Side-chain substitutions in a minibinder against a putative Marinobacterium transcriptional regulator

The site on this putative transcriptional regulator from Marinobacterium posed a mixed chemical problem. Its helices and loops placed hydrophobic side chains near acidic and basic ones, so a binder had to cover nonpolar surface while accommodating charge. All structures and binding outcomes described here were computed, and none came from an assay.

Target sequence: MTETENKDLLTQYASLLEALSPENMDSMLTLLAEDVEFKDPFNHTRDKAGYRAVMTDMFESLENIQFKVKQIAPTPRGGYLLWDFSAYSKITKAIYAEGVSHIEINAEGKINRHYDYWDGSLIMDGMPLIGRVVKWVRKKAGKR

Starting minibinder, 76 residues in three helices: MSLAAFAMHVLYAMIRVNDPEAFRRYIGRLLRAMDDYDADGGDDEAARRSLEEIQREAEEERERRRRERRRRRRHQ

Structure prediction before any mutation:
């Protein structure tokens, strides 16, 4: 596909992510290849069913989910989305993260890879007990 | 996966249950596993067994709650 066609698809996908809900999930899935690979710091799936499961889990464990796509950078093979994420959890309360999605688009014009890059420890800050775990993890990983 | 990375995955799993009382129980067990690891000179196998058990239980609880939510939506 051309870089312009990729930009159009990425813009459509970004709009669905910003309106992310159980109701628009089927619309999102129409943009994906059957063998779409999704990966983030905690999840790795290899088809539409896996993608749906990750998204459904997010709806069921978080409230007030908001993606705000700040930049779209198309490439010949797909592109990148820069976004802010916010939500509410009964455990951590308000959650904020900035992240990047690396998207690949196949020859049929379907998204076949969506990799999310964000710092998983950022969504776990804000409670003393969680902080103890994160501190221990950072010490074992060689960070202060 | 390193032990540190695995501990983060387990923490993520028990947060996803989204239940403060369940979380309090899980986090207590996670902290004990970490303390035991430090006190026992880094027994990696024992720590991984403890983490695997916590993760399995949290995931099973999350699946149970998912089924309950689906049942409630259907009766409407």
């Amino acid at each position: 596909m051309t870089e312009t066609e990729n930009k159009d698809l990425l813009t459509q996908y970004a709009s669905l992510l910003e309106a992310l809900s159980p109701e628009n999930m089927d619309s999102m899935l129409t943009l994906l290849a059957e063998d779409v690979e999704f990966k983030d710091p905690f999840n790795h799936t290899r088809d539409k069913a896996g993608y749906r499961a990750v998204m459904t889990d997010m709806f069921e464990s978080l409230e007030n989910i908001q993606f705000k796509v700040k930049q779209i950078a198309p490439t010949p093979r797909g592109g990148y989305l820069l976004w802010d994420f916010s939500a509410y959890s009964k455990i951590t309360k308000a959650i904020y993260a900035e992240g990047v999605s690396h998207i690949e688009i196949n020859a049929e014009g379907k998204i076949n890879r969506h990799y999310d890059y964000w710092d998983g420890s950022l969504i776990m800050d804000g409670m003393p007990l969680i902080g103890r775990v994160v501190k221990w993890v950072r010490k074992k990983a060689g960070k202060r | 996966m390193s032990l540190a990375a695995f501990a983060m995955h387990v923490l993520y799993a028990m947060i996803r249950v989204n239940d403060p009382e369940a979380f309090r129980r899980y986090i207590g067990r996670l902290l004990r596993a970490m303390d035991d690891y430090d006190a026992d000179g880094g027994d990696d196998e024992a720590a991984r067994r403890s983490l695997e058990e916590i993760q399995r239980e949290a995931e099973e609880e999350r699946e149970r709650r998912r089924r309950e939510r689906r049942r409630r939506r259907r009766h409407q």

Each round modified the current lead, the best design up to that point. Residues belong to the binder unless assigned to the target.

Round 1 changed Tyr12 to Gln and Arg69 to Phe. The tyrosine had rested against target Phe42, and the arginine had paired with target Glu60. With these substitutions, predicted binding got worse. Both replacements kept those neighbours, but the salt bridge disappeared, a possible cause.

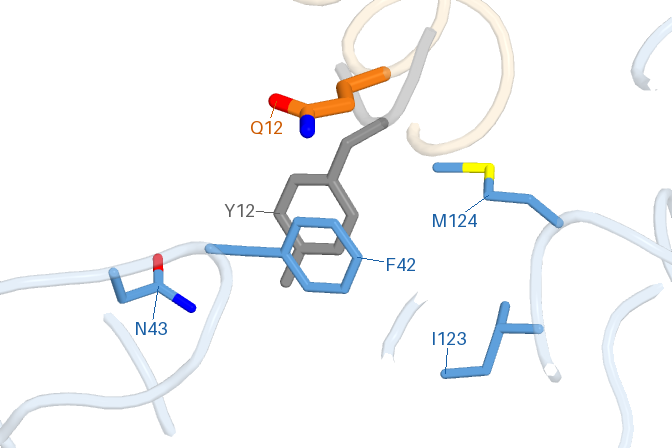
Tyr12 to Gln near target Phe42, with the old side chain gray, the new one orange and target residues blue. Only one of the repeated predictions is pictured each time, with dashes for its possible hydrogen bonds; the text follows the consensus of the predictions, so the two can differ.

Round 2 changed Phe23 to Ile, at a contact with target Ile91 and Ile130, and Arg62 to Tyr, at a salt bridge with target Asp57. Modelled engagement waned sharply. No reliable binding arrangement emerged, perhaps because hydrophobic bulk and a charge pair were removed together.

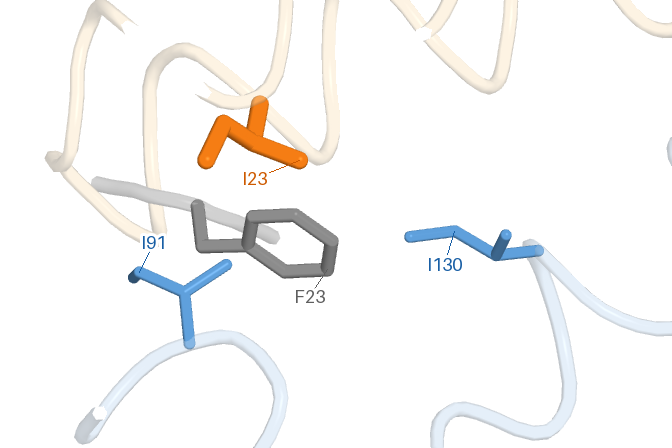
Phe23 to Ile near target Ile91 and Ile130.

Round 3 changed Gly28 to His, where there had been no steady contact, and Arg62 to Lys, opposite target Asp57. By the model's reckoning, this variant was a stronger binder, and it became the current lead. Lys62 kept the salt bridge, His28 grazed target Leu129, and Arg16 gained hydrogen bonds to target Asp57 and Ser61. Either substitution could have been responsible.

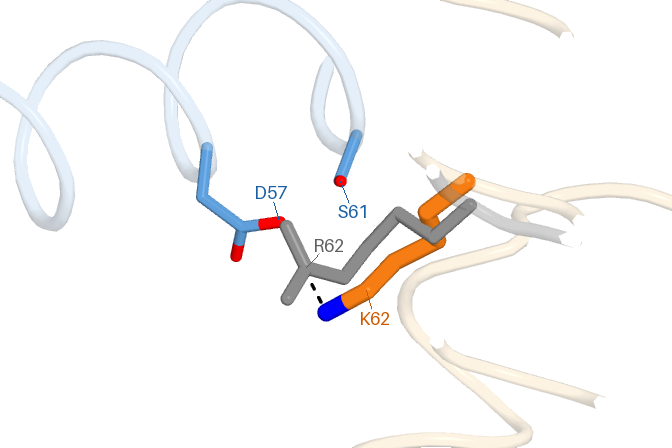
Arg62 to Lys near target Asp57 and Ser61.

Round 4 changed Leu3 to Tyr and Arg16 to Trp in the first helix. Leu3 had touched target Trp136, while Arg16 had bonded to target Asp57 and Ser61. The predicted interface was far less stable, and the binder's placement was uncertain. Bulky, neutral tryptophan presumably could not replace the arginine's charge pairing.

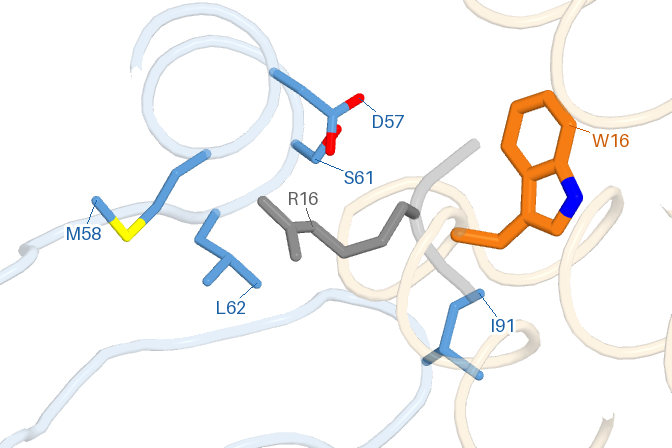
Arg16 to Trp, overlaid on the earlier pose, near target Asp57 and Ser61.

Round 5 changed Met8 to Phe, Arg16 to Gly, Asn18 to His and Arg66 to Lys. Met8 had touched target Phe42 and Val137, Asn18 had hydrogen-bonded to the target backbone at Ser61 and Lys90, and both arginines had paired with target Asp57. The variant was expected to bind far less tightly. Without a dependable structure, no single cause could be identified.

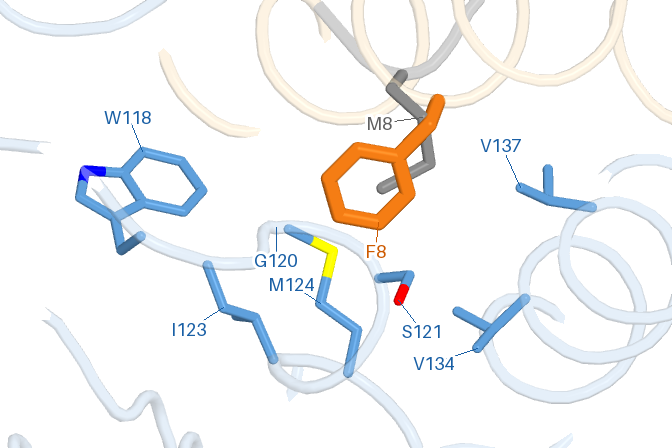
Met8 to Phe near target Met124 and Val137.

Round 6 changed Asn18 to Pro in the loop, Leu30 to Ile and Met34 to Lys against target Val133, and Arg69 to Lys opposite target Glu60. Carrying these, the binder was predicted to attach much less firmly. Its position was unresolved, but proline may have distorted the loop, and Lys34 may have suited its nonpolar surroundings poorly.

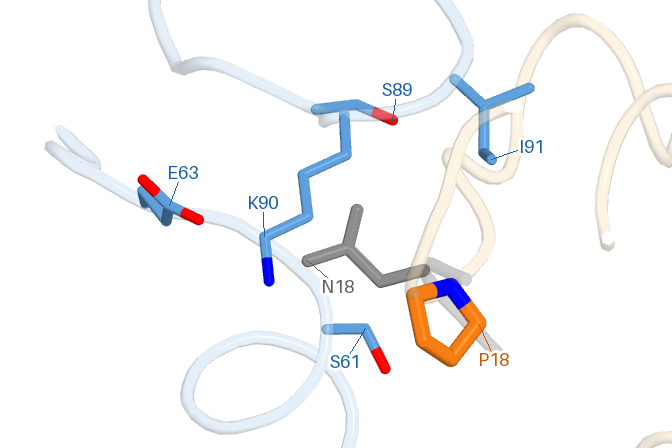
Asn18 to Pro, overlaid on the earlier pose, near target Ser61 and Lys90.

Round 7 changed Ile15 to Lys and Leu30 to Met. Ile15 had lain against target Ile91 and Thr92, and Leu30 against target Val133. Predicted binding got worse. Met30 kept its contact, and Lys15 added hydrogen bonds to target Thr92 and Ile123, which may not have repaid the cost of burying a charge.

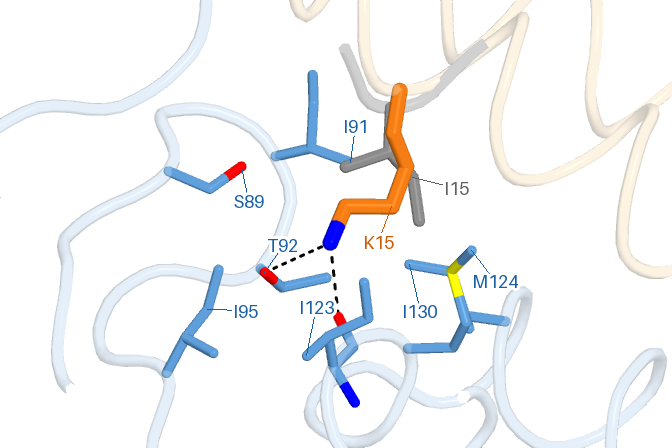
Ile15 to Lys near target Ile91, Thr92 and Ile123.

Round 8 changed Tyr12 to Glu, Arg16 to Lys, Ile27 to Val and Met34 to Ser. Their target partners had included Phe42, Asp57, Leu129 and Trp136, respectively. Computed engagement fell steeply, leaving no trustworthy complex. Reduced hydrophobic coverage by the second helix was one possible explanation.

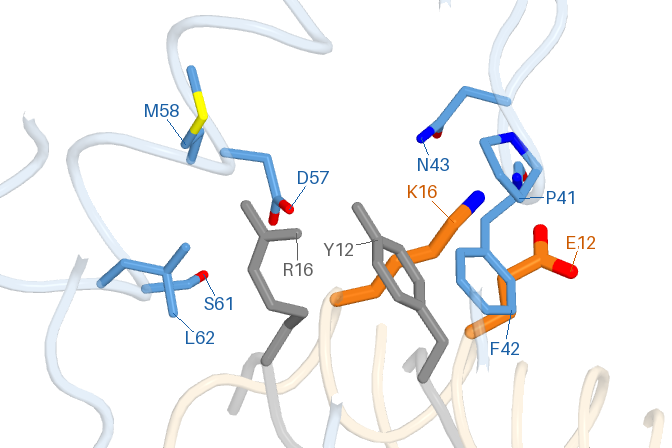
Arg16 to Lys and Tyr12 to Glu, overlaid on the earlier pose, near target Phe42 and Asp57.

Round 9 changed Ala5 to Glu, at a position without steady contact, and Tyr12 to Gly, beside target Phe42. The model judged this variant a stronger binder, and both substitutions were carried forward. Glu5 formed a salt bridge with target Lys39, while Gly12 scarcely reached target Phe42. The new charge pair may have helped, and the aromatic ring appeared dispensable in this combination.

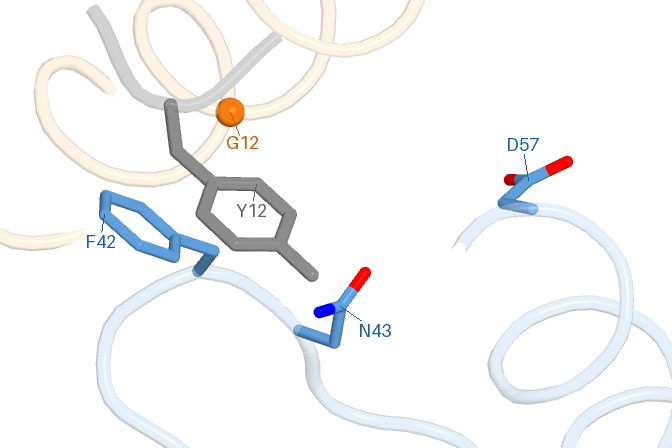
Tyr12 to Gly near target Phe42 and Asn43.

Round 10 changed Asn18 to Leu, against target Ser61 and Lys90, and Leu30 to Gln, against target Val133. The modelled interface was much less stable, with no settled geometry. Making a polar position greasy and a greasy position polar plausibly mismatched both.

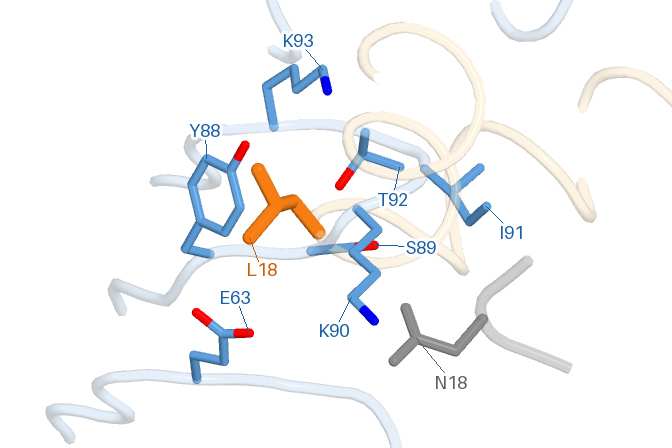
Asn18 to Leu, overlaid on the earlier pose, near target Lys90 and Ile91.

Round 11 changed Asn18 to His, Ile27 to Val, Tyr37 to Leu and Arg66 to Phe. On the target, these had contacted Ser61 and Lys90, Leu129, Trp136 and Lys140, and Asp57 and Glu60, respectively. The prediction left the binder holding far less tightly. Its contacts could not be established, although phenylalanine could not have preserved the salt bridges.

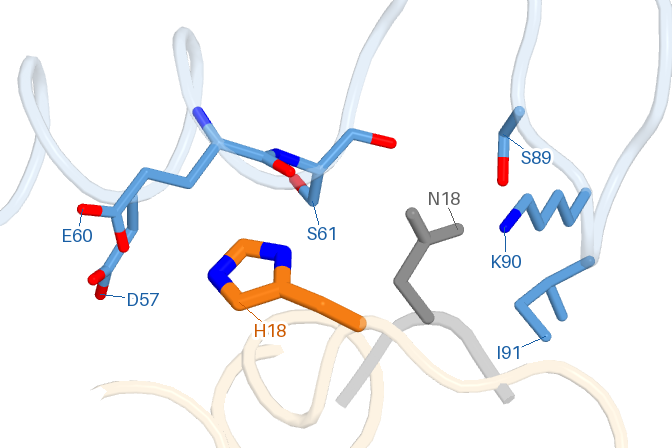
Asn18 to His, overlaid on the earlier pose, near target Ser61 and Lys90.

Round 12 changed His9 to Leu, beside target Phe42 and Asn43, and Ile27 to Phe, beside target Leu129. With this pair, the binder was expected to attach far less firmly. Both positions kept their partners and Phe27 also reached target Val133, but Asn18 lost target Lys90 and Leu31 lost target Leu129. These modest shifts did not explain so large a decline.

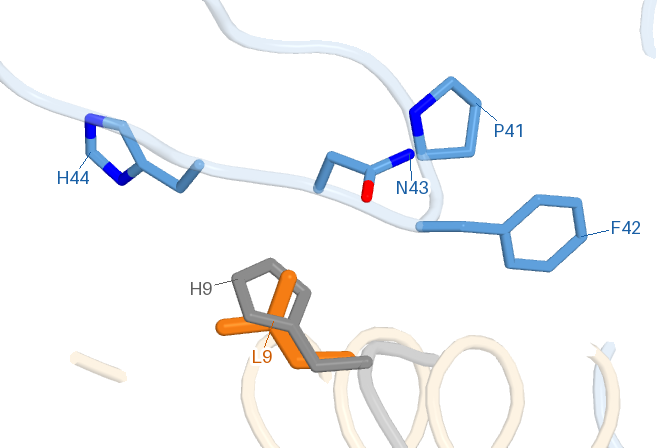
His9 to Leu near target Phe42, Asn43 and His44.

Round 13 changed Ala4 to Pro, Arg16 to Lys, Asp19 to Glu and His75 to Gly. Ala4 had touched target Val137, Arg16 had bonded to target Asn43 and Asp57, Asp19 had brushed target Ile91, and His75 had lacked a steady partner. Predicted binding got better, making this the current lead. Pro4 additionally reached target Lys140 and Ala141, while Lys16 preserved the hydrogen bond and salt bridge. The wider packing may have contributed, though it was not tested alone.

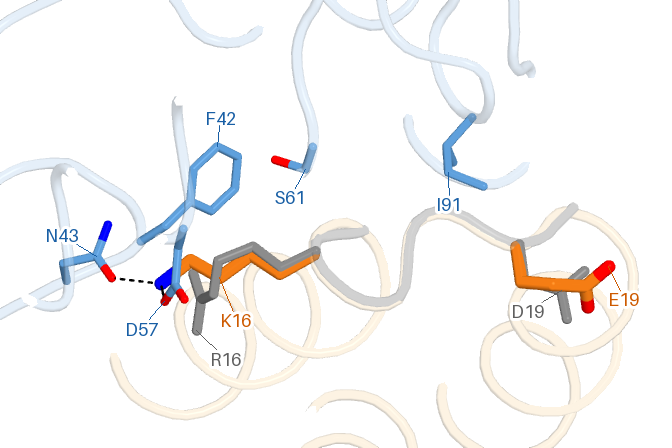
Arg16 to Lys and Asp19 to Glu near target Asn43, Asp57 and Ile91.

Round 14 changed Leu3 to Ile, against target Trp136, and Leu31 to Met, against target Leu129, Arg132 and Val133. Modelled engagement waned. Ile3 only skimmed the tryptophan and Met31 retained just target Leu129, suggesting that leucine's shape fitted better at one or both positions.

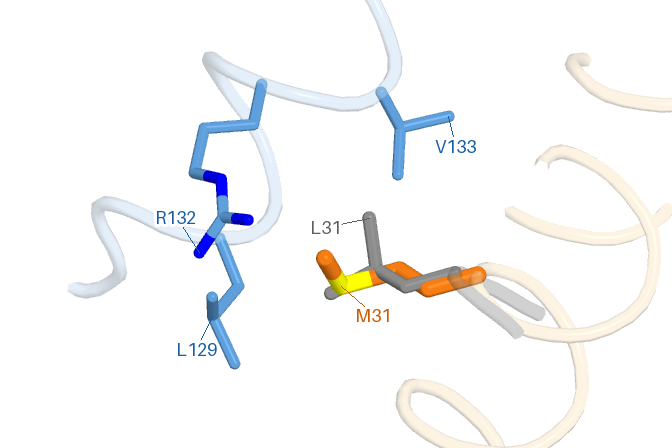
Leu31 to Met near target Leu129, Arg132 and Val133.

Round 15 changed Ala7 to Val, in light contact with target Trp136 and Val137, and Glu45 to Ala, which lay outside the interface. By the model's estimate, the variant bound about as well as the current lead, which was retained. Val7 met both target residues more fully, apparently to little benefit.

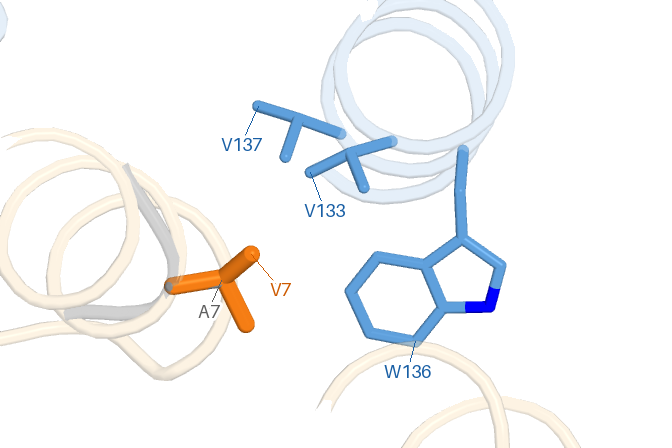
Ala7 to Val near target Trp136 and Val137.

Round 16 changed Met34 to Val, against target Val133 and Trp136, and repeated Glu45 to Ala. The predicted interface was about as stable as before, and neither substitution was kept. Val34 touched only target Trp136, suggesting that a smaller nonpolar side chain sufficed.

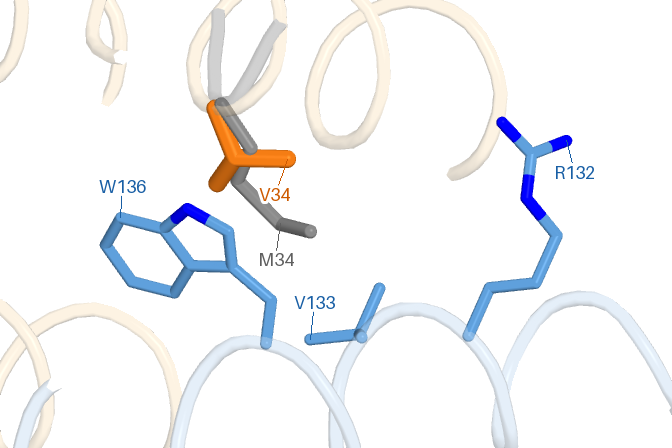
Met34 to Val near target Val133 and Trp136.

Round 17 changed Pro4 to Ala, His9 to Arg, Glu19 to Asp and Met34 to Lys. Pro4 and Met34 had lined the target helix bearing Trp136, His9 had touched target Phe42, Asn43 and His44, and Glu19 had grazed target Ile91. The variant was computed to bind much less tightly. Ala4 kept only target Val137, Arg9 made marginal contacts, and Lys34 approached target Arg132. Lost packing and charge repulsion were both plausible causes.

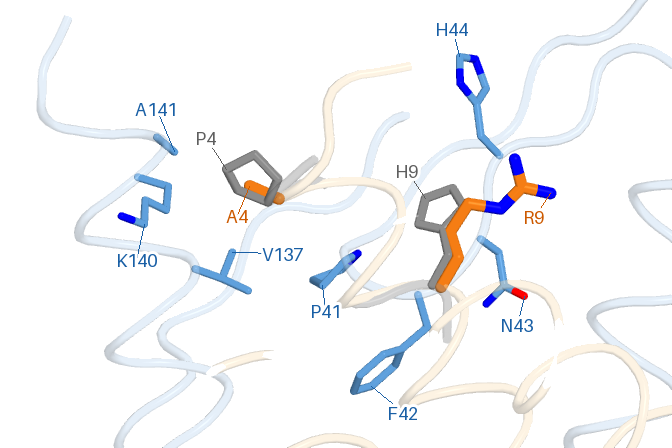
His9 to Arg and Pro4 to Ala near target Phe42, His44 and Val137.

Round 18 changed Asn18 to Phe, against target Ser61 and Lys90, and Tyr37 to Trp, against target Trp136 and Lys140. Carrying both, the binder was predicted to attach far less firmly. It could not be placed reliably, possibly because one or both larger side chains lacked room.

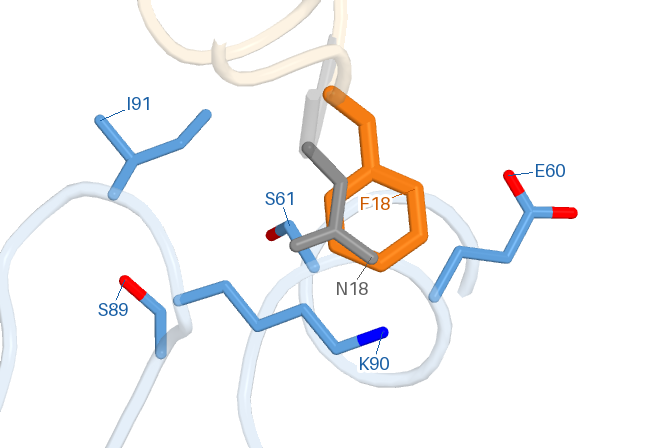
Asn18 to Phe near target Ser61 and Lys90.

The best design was the round 13 variant, which combined Ala4 to Pro, Ala5 to Glu, Tyr12 to Gly, Arg16 to Lys, Asp19 to Glu, Gly28 to His, Arg62 to Lys and His75 to Gly. Its interface was modelled with confidence, and its predicted binding was far better than that of the starting design.

Final sequence: MSLPEFAMHVLGAMIKVNEPEAFRRYIHRLLRAMDDYDADGGDDEAARRSLEEIQREAEEEKERRRRERRRRRRGQ

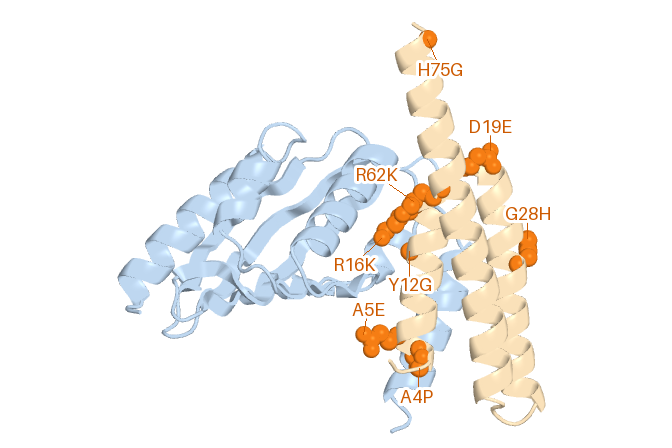
The final complex, with the target pale blue, the binder pale orange and side chains differing from the start as orange spheres.

Overall, the predictions favored a fitted hydrophobic face with complementary charges around it. Leu3, Pro4, Ile27, Leu30, Leu31, Met34 and Tyr37 covered the target helix from Leu129 to Ala141, with valine tolerated at position 34. Met8, His9 and Leu11 met target Phe42, while Ile15 and Phe23 covered target Ile91. Basic side chains at positions 16, 62, 66 and 69 matched target Asp57 and Glu60, and acidic Glu5 and Asp38 matched target Lys39 and Lys140.

The predictions disfavored lysine at positions 15 and 34, neutral replacements for those basic residues, and every tested replacement of the small, polar Asn18. Because substitutions always came in groups, these preferences remained inferences from combinations.